Engineer: The target is a DUF2946 domain-containing protein from Alphaproteobacteria, possibly just one domain of it. What is the site like?

Analyst: It spans helices, strands and loops, mixing hydrophobic side chains with charged ones, many of them acidic.

Engineer: The binder is an antibody Fv, and numbering runs sequentially along each chain.

Target: MLLAVIAVAAAVWFWQPLRAYALTGASYGARVACSCRYVEGRPLGSCRDDFEPGMGLVHLSEDDQARSVTATFPLLSRQTAVFREGEGCVLERWEN

Starting binder: VH: EVQLQQSGAELVKPGASVKLSCTASGFKLTVLAFHWVKQRPEKGLEWIGRILTAVDFAKYDPKFQDKATITADTSSNTAYLQLSSLTSEDTAVYYCAGQLPPGKAYWGQGTTLTVSS VL: DIQMTQSPASLSASVGETVTITCRASGNIYYLQAWYQQKQGKSPQLLVYNSPNMVDGVPSRFSGSGSGTQYSLKINSLQPEDFGSYYCQHQYGRYITFGGGTKLEIK

Co-folded model of the target and the binder:
């Protein structure tokens, strides 16, 4: 009983800072991967070599029509960067 | 249309430092990946490094990690290559190159650096 | 880190001949390979990107090919304007590497 309550309390307490950290990582990952994919012209598999070793959990996906890359930490965060003519890779707005 | 204009020839003494520049026109610096390439007389091309100006992130060939520093100034649309502790081995032509989405690459005219006592 | 070995280092050929320049990578570079031409006193010019794609405006007598660790540039029916130096290059992974170059001279 007590151990289960403590485990739940710890999970709730750490969830918010963990999500905030993952959001920061996803934002950087999306911009780097978008630049790698749509400025340098490398496939996403090669783009992972630009990441720090601690980014192993990030999933990269692309939308070639939109020229965008989405970086996802599963269950935590996702961020999308879009290549725009004249601006380079910029983060999308948060709305749907 | 993209053009890359490099700074003029430099004659410097051993041990000094030099800062070469490459100014882009026709596009914002943030649209390009900027590369610096060295070519010594009668030698091939050597990649020094590149900067992703949108995220201000530079990477270098390990050979140049302690020799070269690549920076960019987005307000002047200019990328820079700084070379330190110059020796005769640094005498070369230095090219900047801008990389756009596949099939487009733009090169500056080259800057001749001569290191002589 | 992936090294590029380019051969031959120099090549003499007559106008009208067909020549092939090869480049071998020390590991798989997954078609992320390019060829550059550099004429005497000029900046390098891109010919082939992400092999075998040709840059617009490059004459059709040039072609790139290859896969995995081995890539080639073929020049059919050599013309006087084709002499100069040729470099292979890869952009896979952390660093970019150029091959040692091939100096193409006309007999």
């Amino acid at each position: 009983m007590l151990l289960a309550v403590i485990a739940v309390a710890a999970a709730v307490w750490f969830w918010q800072p963990l999500r905030a950290y993952a959001l920061t990582g996803a934002s950087y990952g999306a911009r780097v991967a978008c630049s790698c994919r749509y400025v340098e012209g490398r496939p996403l598999g090669s783009c992972r070599d630009d990441f720090e070793p601690g980014m192993g959990l990030v999933h990269l996906s692309e939308d070639d029509q939109a020229r965008s890359v989405t970086a996802t930490f599963p269950l935590l965060s996702r961020q999308t960067a879009v290549f725009r003519e004249g601006e380079g890779c910029v983060l999308e707005r948060w709305e749907n | 249309e993209v053009q890359l204009q490099q700074s003029g020839a430099e004659l410097v003494k051993p041990g000094a430092s030099v800062k070469l520049s490459c100014t882009a026109s026709g596009f914002k610096l943030t649209v390009l990946a900027f590369h610096w390439v060295k070519q010594r007389p009668e030698k091939g091309l050597e990649w020094i490094g590149r900067i992703l100006t949108a995220v201000d992130f530079a990477k270098y060939d390990p050979k140049f990690q302690d020799k070269a520093t690549i920076t960019a100034d987005t307000s002047s649309n200019t990328a820079y290559l700084q070379l330190s502790s110059l020796t005769s081995e640094d005498t070369a032509v230095y090219y900047c190159a801008g990389q756009l989405p596949p099939g487009k690459a733009y090169w500056g005219q080259g800057t001749t650096l001569t290191v002589s006592s | 880190d992936i090294q590029m070995t380019q051969s031959p280092a120099s090549l003499s050929a007559s106008v009208g001949e067909t020549v092939t320049i090869t480049c071998r990578a020390s590991g798989n570079i997954y078609y992320l390979q390019a060829w550059y031409q550099q004429k005497q006193g000029k900046s390098p010019q891109l010919l082939v990107y992400n092999s075998p794609n040709m840059v617009d405006g490059v004459p059709s007598r040039f072609s790139g090919s290859g896969s995995g660790t081995q890539y080639s540039l073929k020049i059919n029916s050599l013309q006087p304007e084709d002499f100069g130096s040729y470099y292979c290059q890869h952009q896979y992974g952390r660093y970019i590497t150029f091959g040692g170059g091939t100096k193409l001279e006309i007999k």

Analyst: All structures and binding changes here are computed predictions, not observations. The starting design is the reference until a candidate improves on it.

Engineer: What does Y92F do in light CDR3?

Analyst: Computed binding goes down. The ring loses its hydroxyl, but neither design has a reliable placement on the target, so contacts cannot say why.

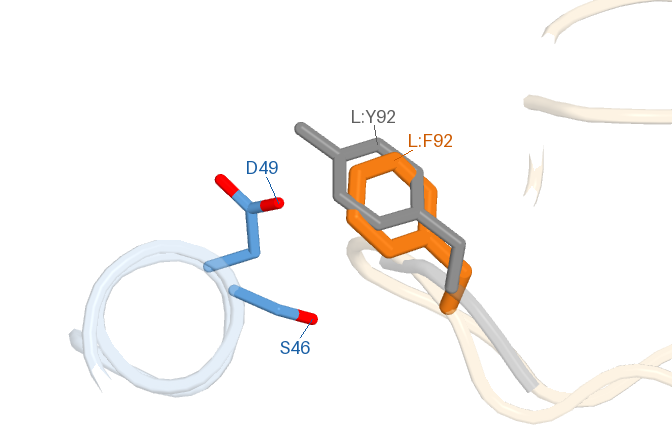
Light Y92F near target Ser46 and Asp49, with the old side chain gray, the new one orange and target residues blue. The close-ups each come from a single predicted structure, whose polar contacts are dashed; a bond that most other predictions lack is treated as absent in the text.

Engineer: And V31K in heavy CDR1?

Analyst: It is expected to hurt. A compact hydrophobic group becomes long and positive, and the binding position stays uncertain.

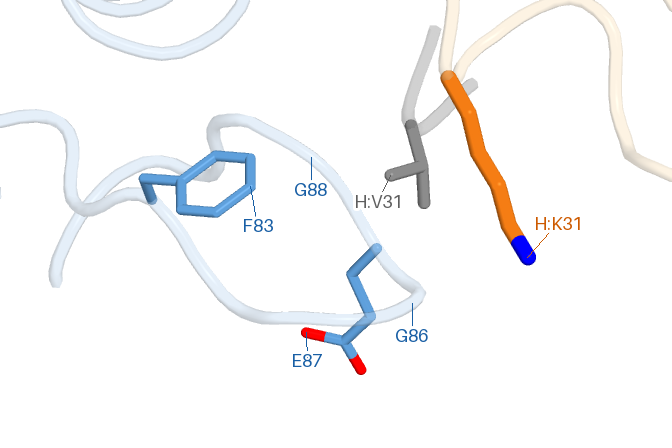
Heavy V31K with target Phe83, Gly86, Glu87 and Gly88.

Engineer: How about L52N in heavy CDR2?

Analyst: This candidate is expected to be a weaker binder. A polar amide replaces a greasy side chain, again with no dependable contacts to interpret.

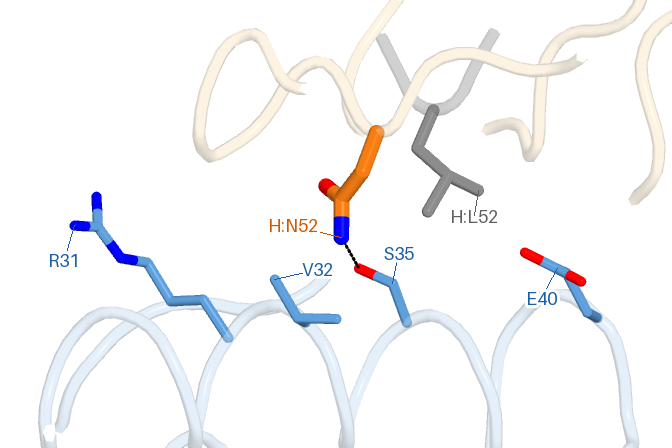
Heavy L52N with target Arg31, Val32, Ser35 and Glu40.

Engineer: What about P102Q in heavy CDR3?

Analyst: Computed binding hardly moves. The glutamine finds no consistent partner on the target, and the reference stays.

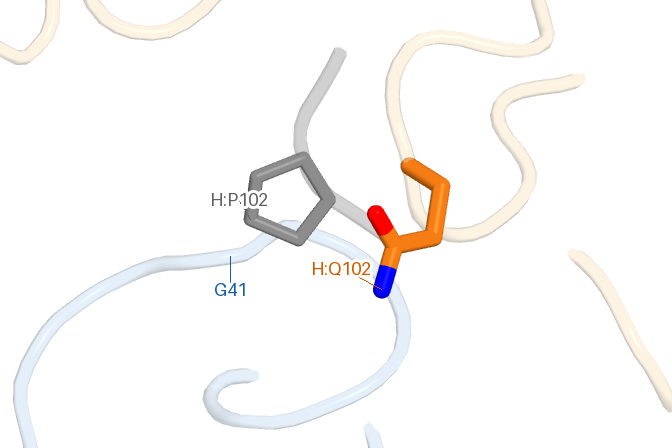
Heavy P102Q with target Gly41.

Engineer: Suppose light CDR3 takes Y92E and R94D together?

Analyst: The pair is predicted to weaken binding. Extra negative charge may suit an acidic site poorly, but the placement is unresolved and neither mutation can be singled out.

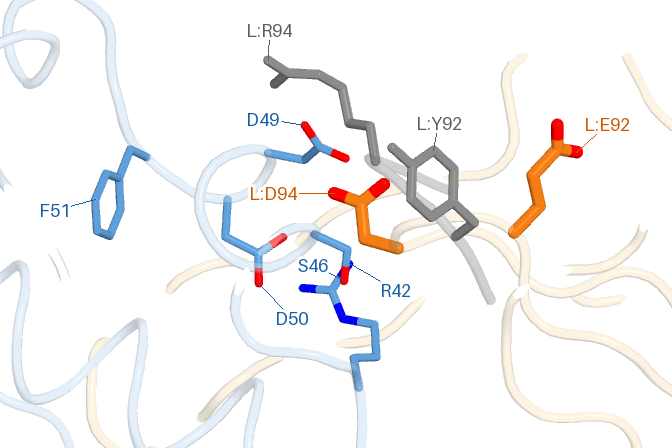
Light Y92E and R94D with target Arg42, Asp49 and Asp50.

Engineer: And Q91D with R94V in the same light loop?

Analyst: Computed binding goes down here too. This also adds an acid and removes the arginine, though no trustworthy contacts link that to the result.

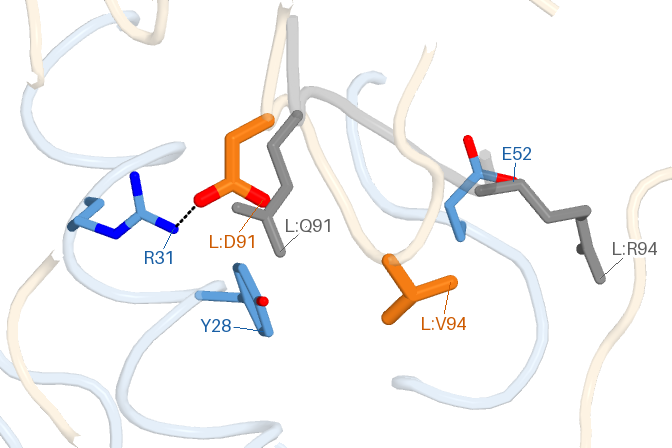
Light Q91D and R94V with target Tyr28, Arg31 and Glu52, the old binder overlaid on the new pose.

Engineer: What comes of heavy V55T in CDR2 with light L32F in CDR1?

Analyst: Together they are expected to hurt. One adds a hydroxyl and the other an aromatic ring, and with the docking still uncertain the cause is unclear.

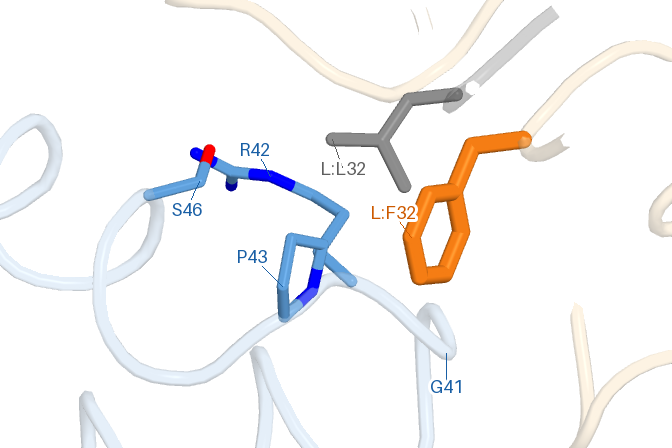
Light L32F with target Gly41, Arg42 and Pro43.

Engineer: How does heavy P102D fare?

Analyst: It is predicted to weaken binding. Since glutamine is tolerated here, the negative charge might matter more than losing proline, but there is no settled pose to check.

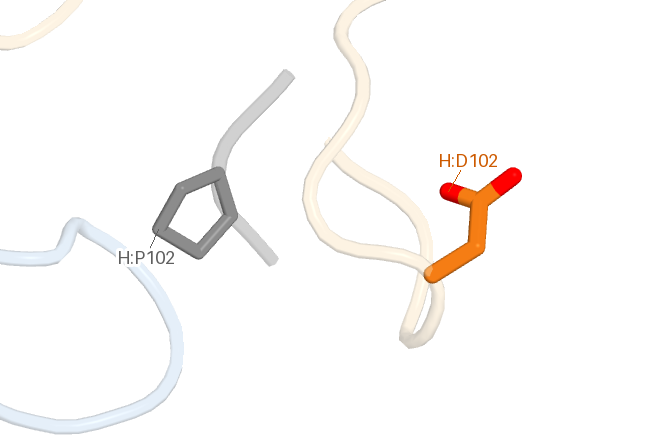
Heavy P102D, the old binder overlaid on the new pose, with no target residue close enough to draw.

Engineer: And heavy Q99L in CDR3 with light N50S in CDR2?

Analyst: A weaker binder is expected. Both mutations remove amides that can form hydrogen bonds, though the uncertain placement leaves any lost partners unknown.

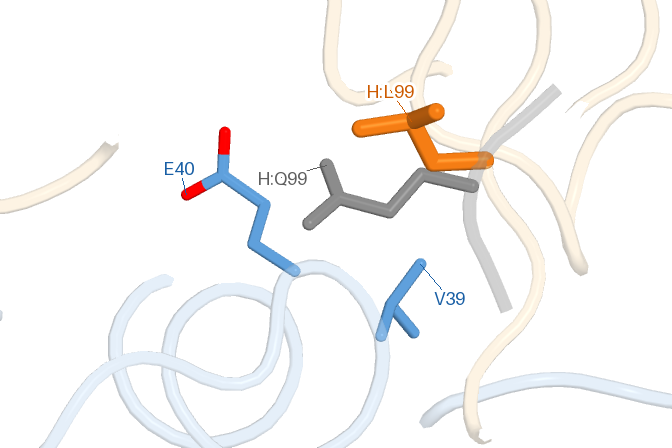
Heavy Q99L with target Val39 and Glu40.

Engineer: What does P101R do in heavy CDR3?

Analyst: Computed binding goes up sharply, and this becomes the reference. Where the proline design had no reliable placement, heavy Arg101 lies against Glu85 in a target loop and forms a salt bridge with it. That long, positive side chain plausibly anchors the antibody, although removing proline may also free the loop.

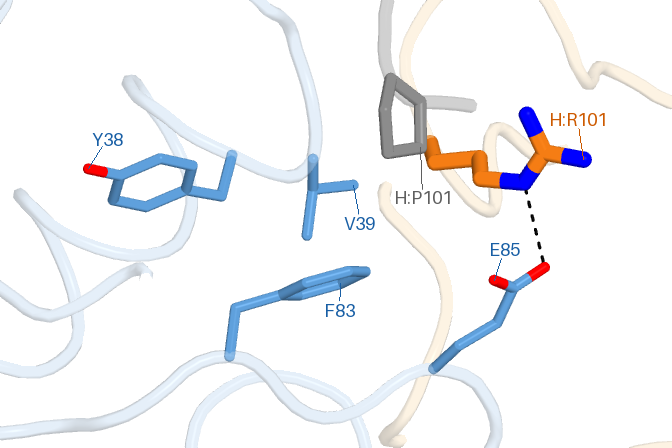
Heavy P101R with target Tyr38, Val39, Phe83 and Glu85.

Engineer: From there, what about heavy L52A with heavy P102T?

Analyst: They are predicted to weaken binding greatly. In the reference, heavy Leu52 rests on the target's helical Val32 and Ser35, and heavy Pro102 on its Val39 and Gly41. The candidate no longer docks convincingly. Disturbing both packing spots probably explains it, but their shares cannot be separated.

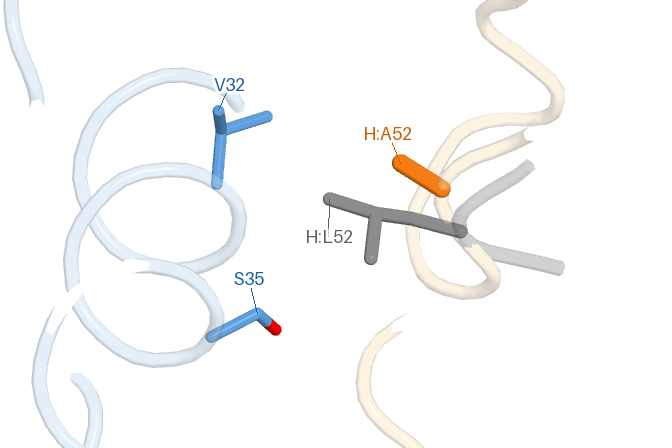
Heavy L52A with target Val32 and Ser35, the variant overlaid on the earlier design's pose.

Engineer: And A54F in heavy CDR2?

Analyst: It is expected to help, and it is carried forward. The alanine only grazes target Arg31, whereas the phenylalanine covers Arg31, Val32 and Ser35, probably filling space along the helix.

Its neighbours adjust. Heavy Val55 moves from target Arg31 to Val32, heavy Ala33 meets target Glu40, and heavy Pro102 reaches target Tyr38. Heavy Phe57 and Lys59 stop packing against target Tyr28 and Asp50, respectively.

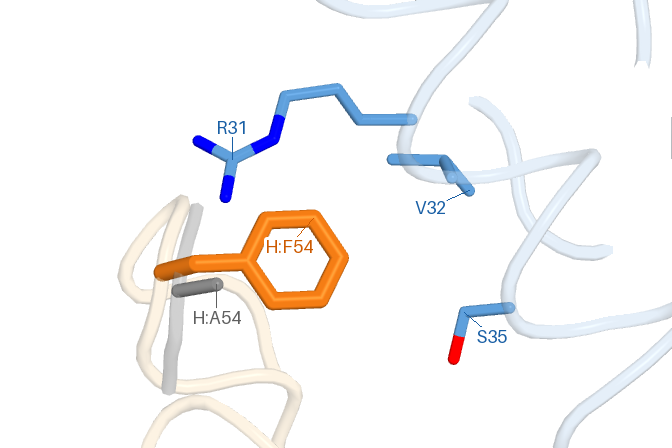
Heavy A54F with target Arg31, Val32 and Ser35.

Engineer: What happens with heavy P102F?

Analyst: Computed binding goes down. Proline nestles against target Tyr38, Val39 and Gly41. Phenylalanine keeps Tyr38 and Gly41 but trades the Val39 packing for a hydrogen bond between backbones. Heavy Arg101 also stops packing against target Glu85, so the bulky ring may displace the loop.

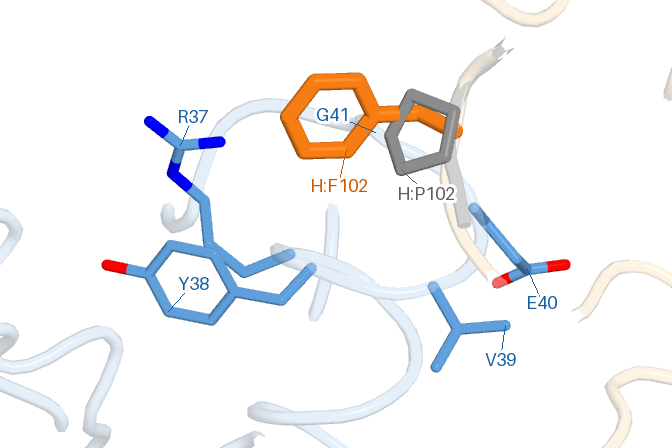
Heavy P102F with target Tyr38, Val39 and Gly41.

Engineer: How about heavy A33S in CDR1 with heavy F57L in CDR2?

Analyst: This candidate is expected to be a stronger binder and becomes the reference. Serine keeps alanine's contact with target Glu40 and adds a hydrogen bond, as suits a hydroxyl beside a carboxylate. Phenylalanine 57 touches only target Glu52, while the more flexible leucine also reaches Tyr28 and Val32.

Heavy Val55 lets go of target Val32, but heavy Gln99 gains packing on target Val39 and hydrogen bonds to the backbone of Val39 and Glu40. Either mutation, or both, could account for the gain.

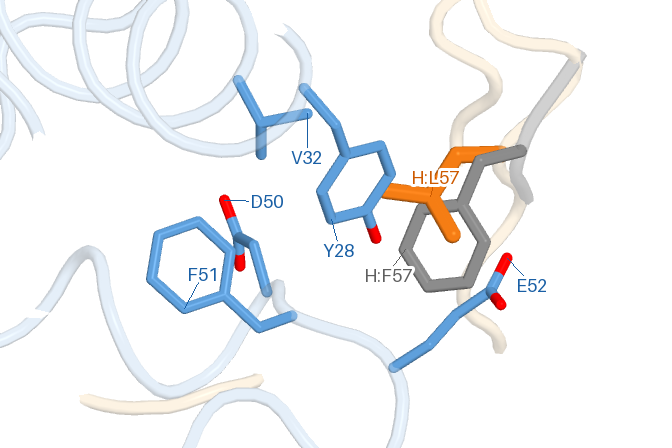
Heavy F57L with target Tyr28, Val32 and Glu52.

Engineer: What do G93R and R94L do in light CDR3?

Analyst: Computed binding stays about level, so the reference holds. Light Gly93 merely brushes target Arg42 and Asp49. Arginine there makes a backbone hydrogen bond with Arg42 and a salt bridge with Asp49, while light Leu94 packs on Asp49 as Arg94 does.

However, heavy Lys59 loses its salt bridge to target Asp50, though it moves away from the like-charged Arg42, and heavy Gln99 loses its bond to the target's Glu40 backbone. Gains and losses seem to cancel.

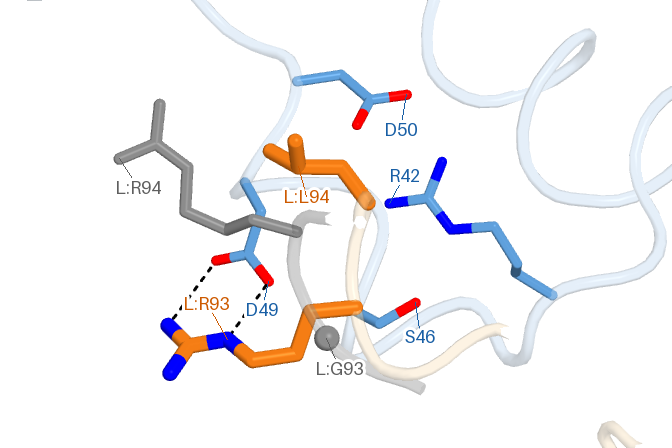
Light G93R and R94L with target Arg42, Asp49 and Asp50.

Engineer: And heavy L57V with heavy R101K?

Analyst: Little change in binding is predicted, and neither is kept. Lysine preserves arginine's packing and salt bridge with target Glu85, suggesting that either long cation serves. The shorter valine loses target Val32 and only skims Tyr28 and Glu52, with no evident cost to the pair.

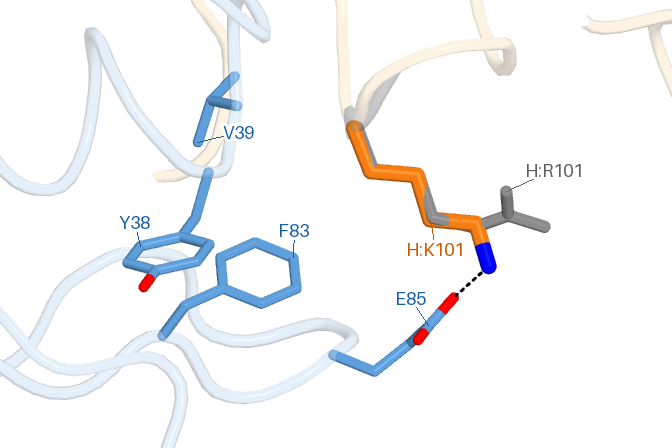
Heavy R101K with target Tyr38, Val39, Phe83 and Glu85.

Engineer: What about light R94K?

Analyst: It is expected neither to help nor to hurt. Lysine lies against target Asp49 just as arginine does, with the same charge, and the reference stands.

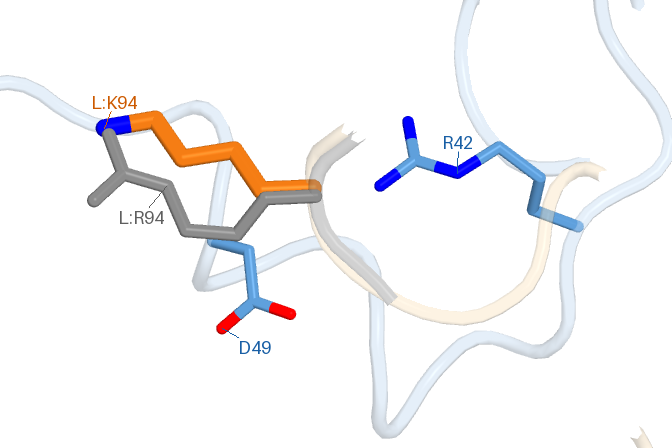
Light R94K with target Arg42 and Asp49.

Engineer: Which design comes out best overall?

Analyst: The one carrying heavy A33S, A54F, F57L and P101R. It is expected to be a far stronger binder than the start, though its modelled interface is only moderately certain.

Final binder: VH: EVQLQQSGAELVKPGASVKLSCTASGFKLTVLSFHWVKQRPEKGLEWIGRILTFVDLAKYDPKFQDKATITADTSSNTAYLQLSSLTSEDTAVYYCAGQLRPGKAYWGQGTTLTVSS VL: DIQMTQSPASLSASVGETVTITCRASGNIYYLQAWYQQKQGKSPQLLVYNSPNMVDGVPSRFSGSGSGTQYSLKINSLQPEDFGSYYCQHQYGRYITFGGGTKLEIK

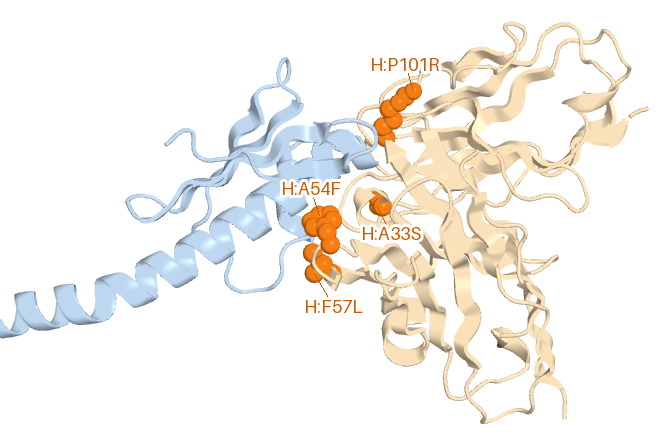
The final complex, with the target pale blue, the binder pale orange and side chains that differ from the start as orange spheres.

Engineer: So what does this target want from a binder?

Analyst: The predictions favor a long positive side chain at heavy 101, paired with target Glu85. They favor hydrophobic cover from heavy Leu52, Phe54 and Leu57 over the helix running from target Tyr28 to Ser35, with some latitude at heavy 57.

Around target Val39 to Gly41, the model has polar partners: a small hydroxyl at heavy 33, and amides at heavy 99, light 50 and light 91 bonding to the backbone. Heavy Arg50 forms salt bridges with target Glu40 and Asp50, and heavy Val31 rests on target Gly86 to Gly88.

The predictions argue against an acid or a bulky ring at heavy 102, where proline fits. More tentatively, they disfavor lysine at heavy 31, a polar or shortened side chain at heavy 52, and acids replacing light CDR3 residues while its arginine is removed.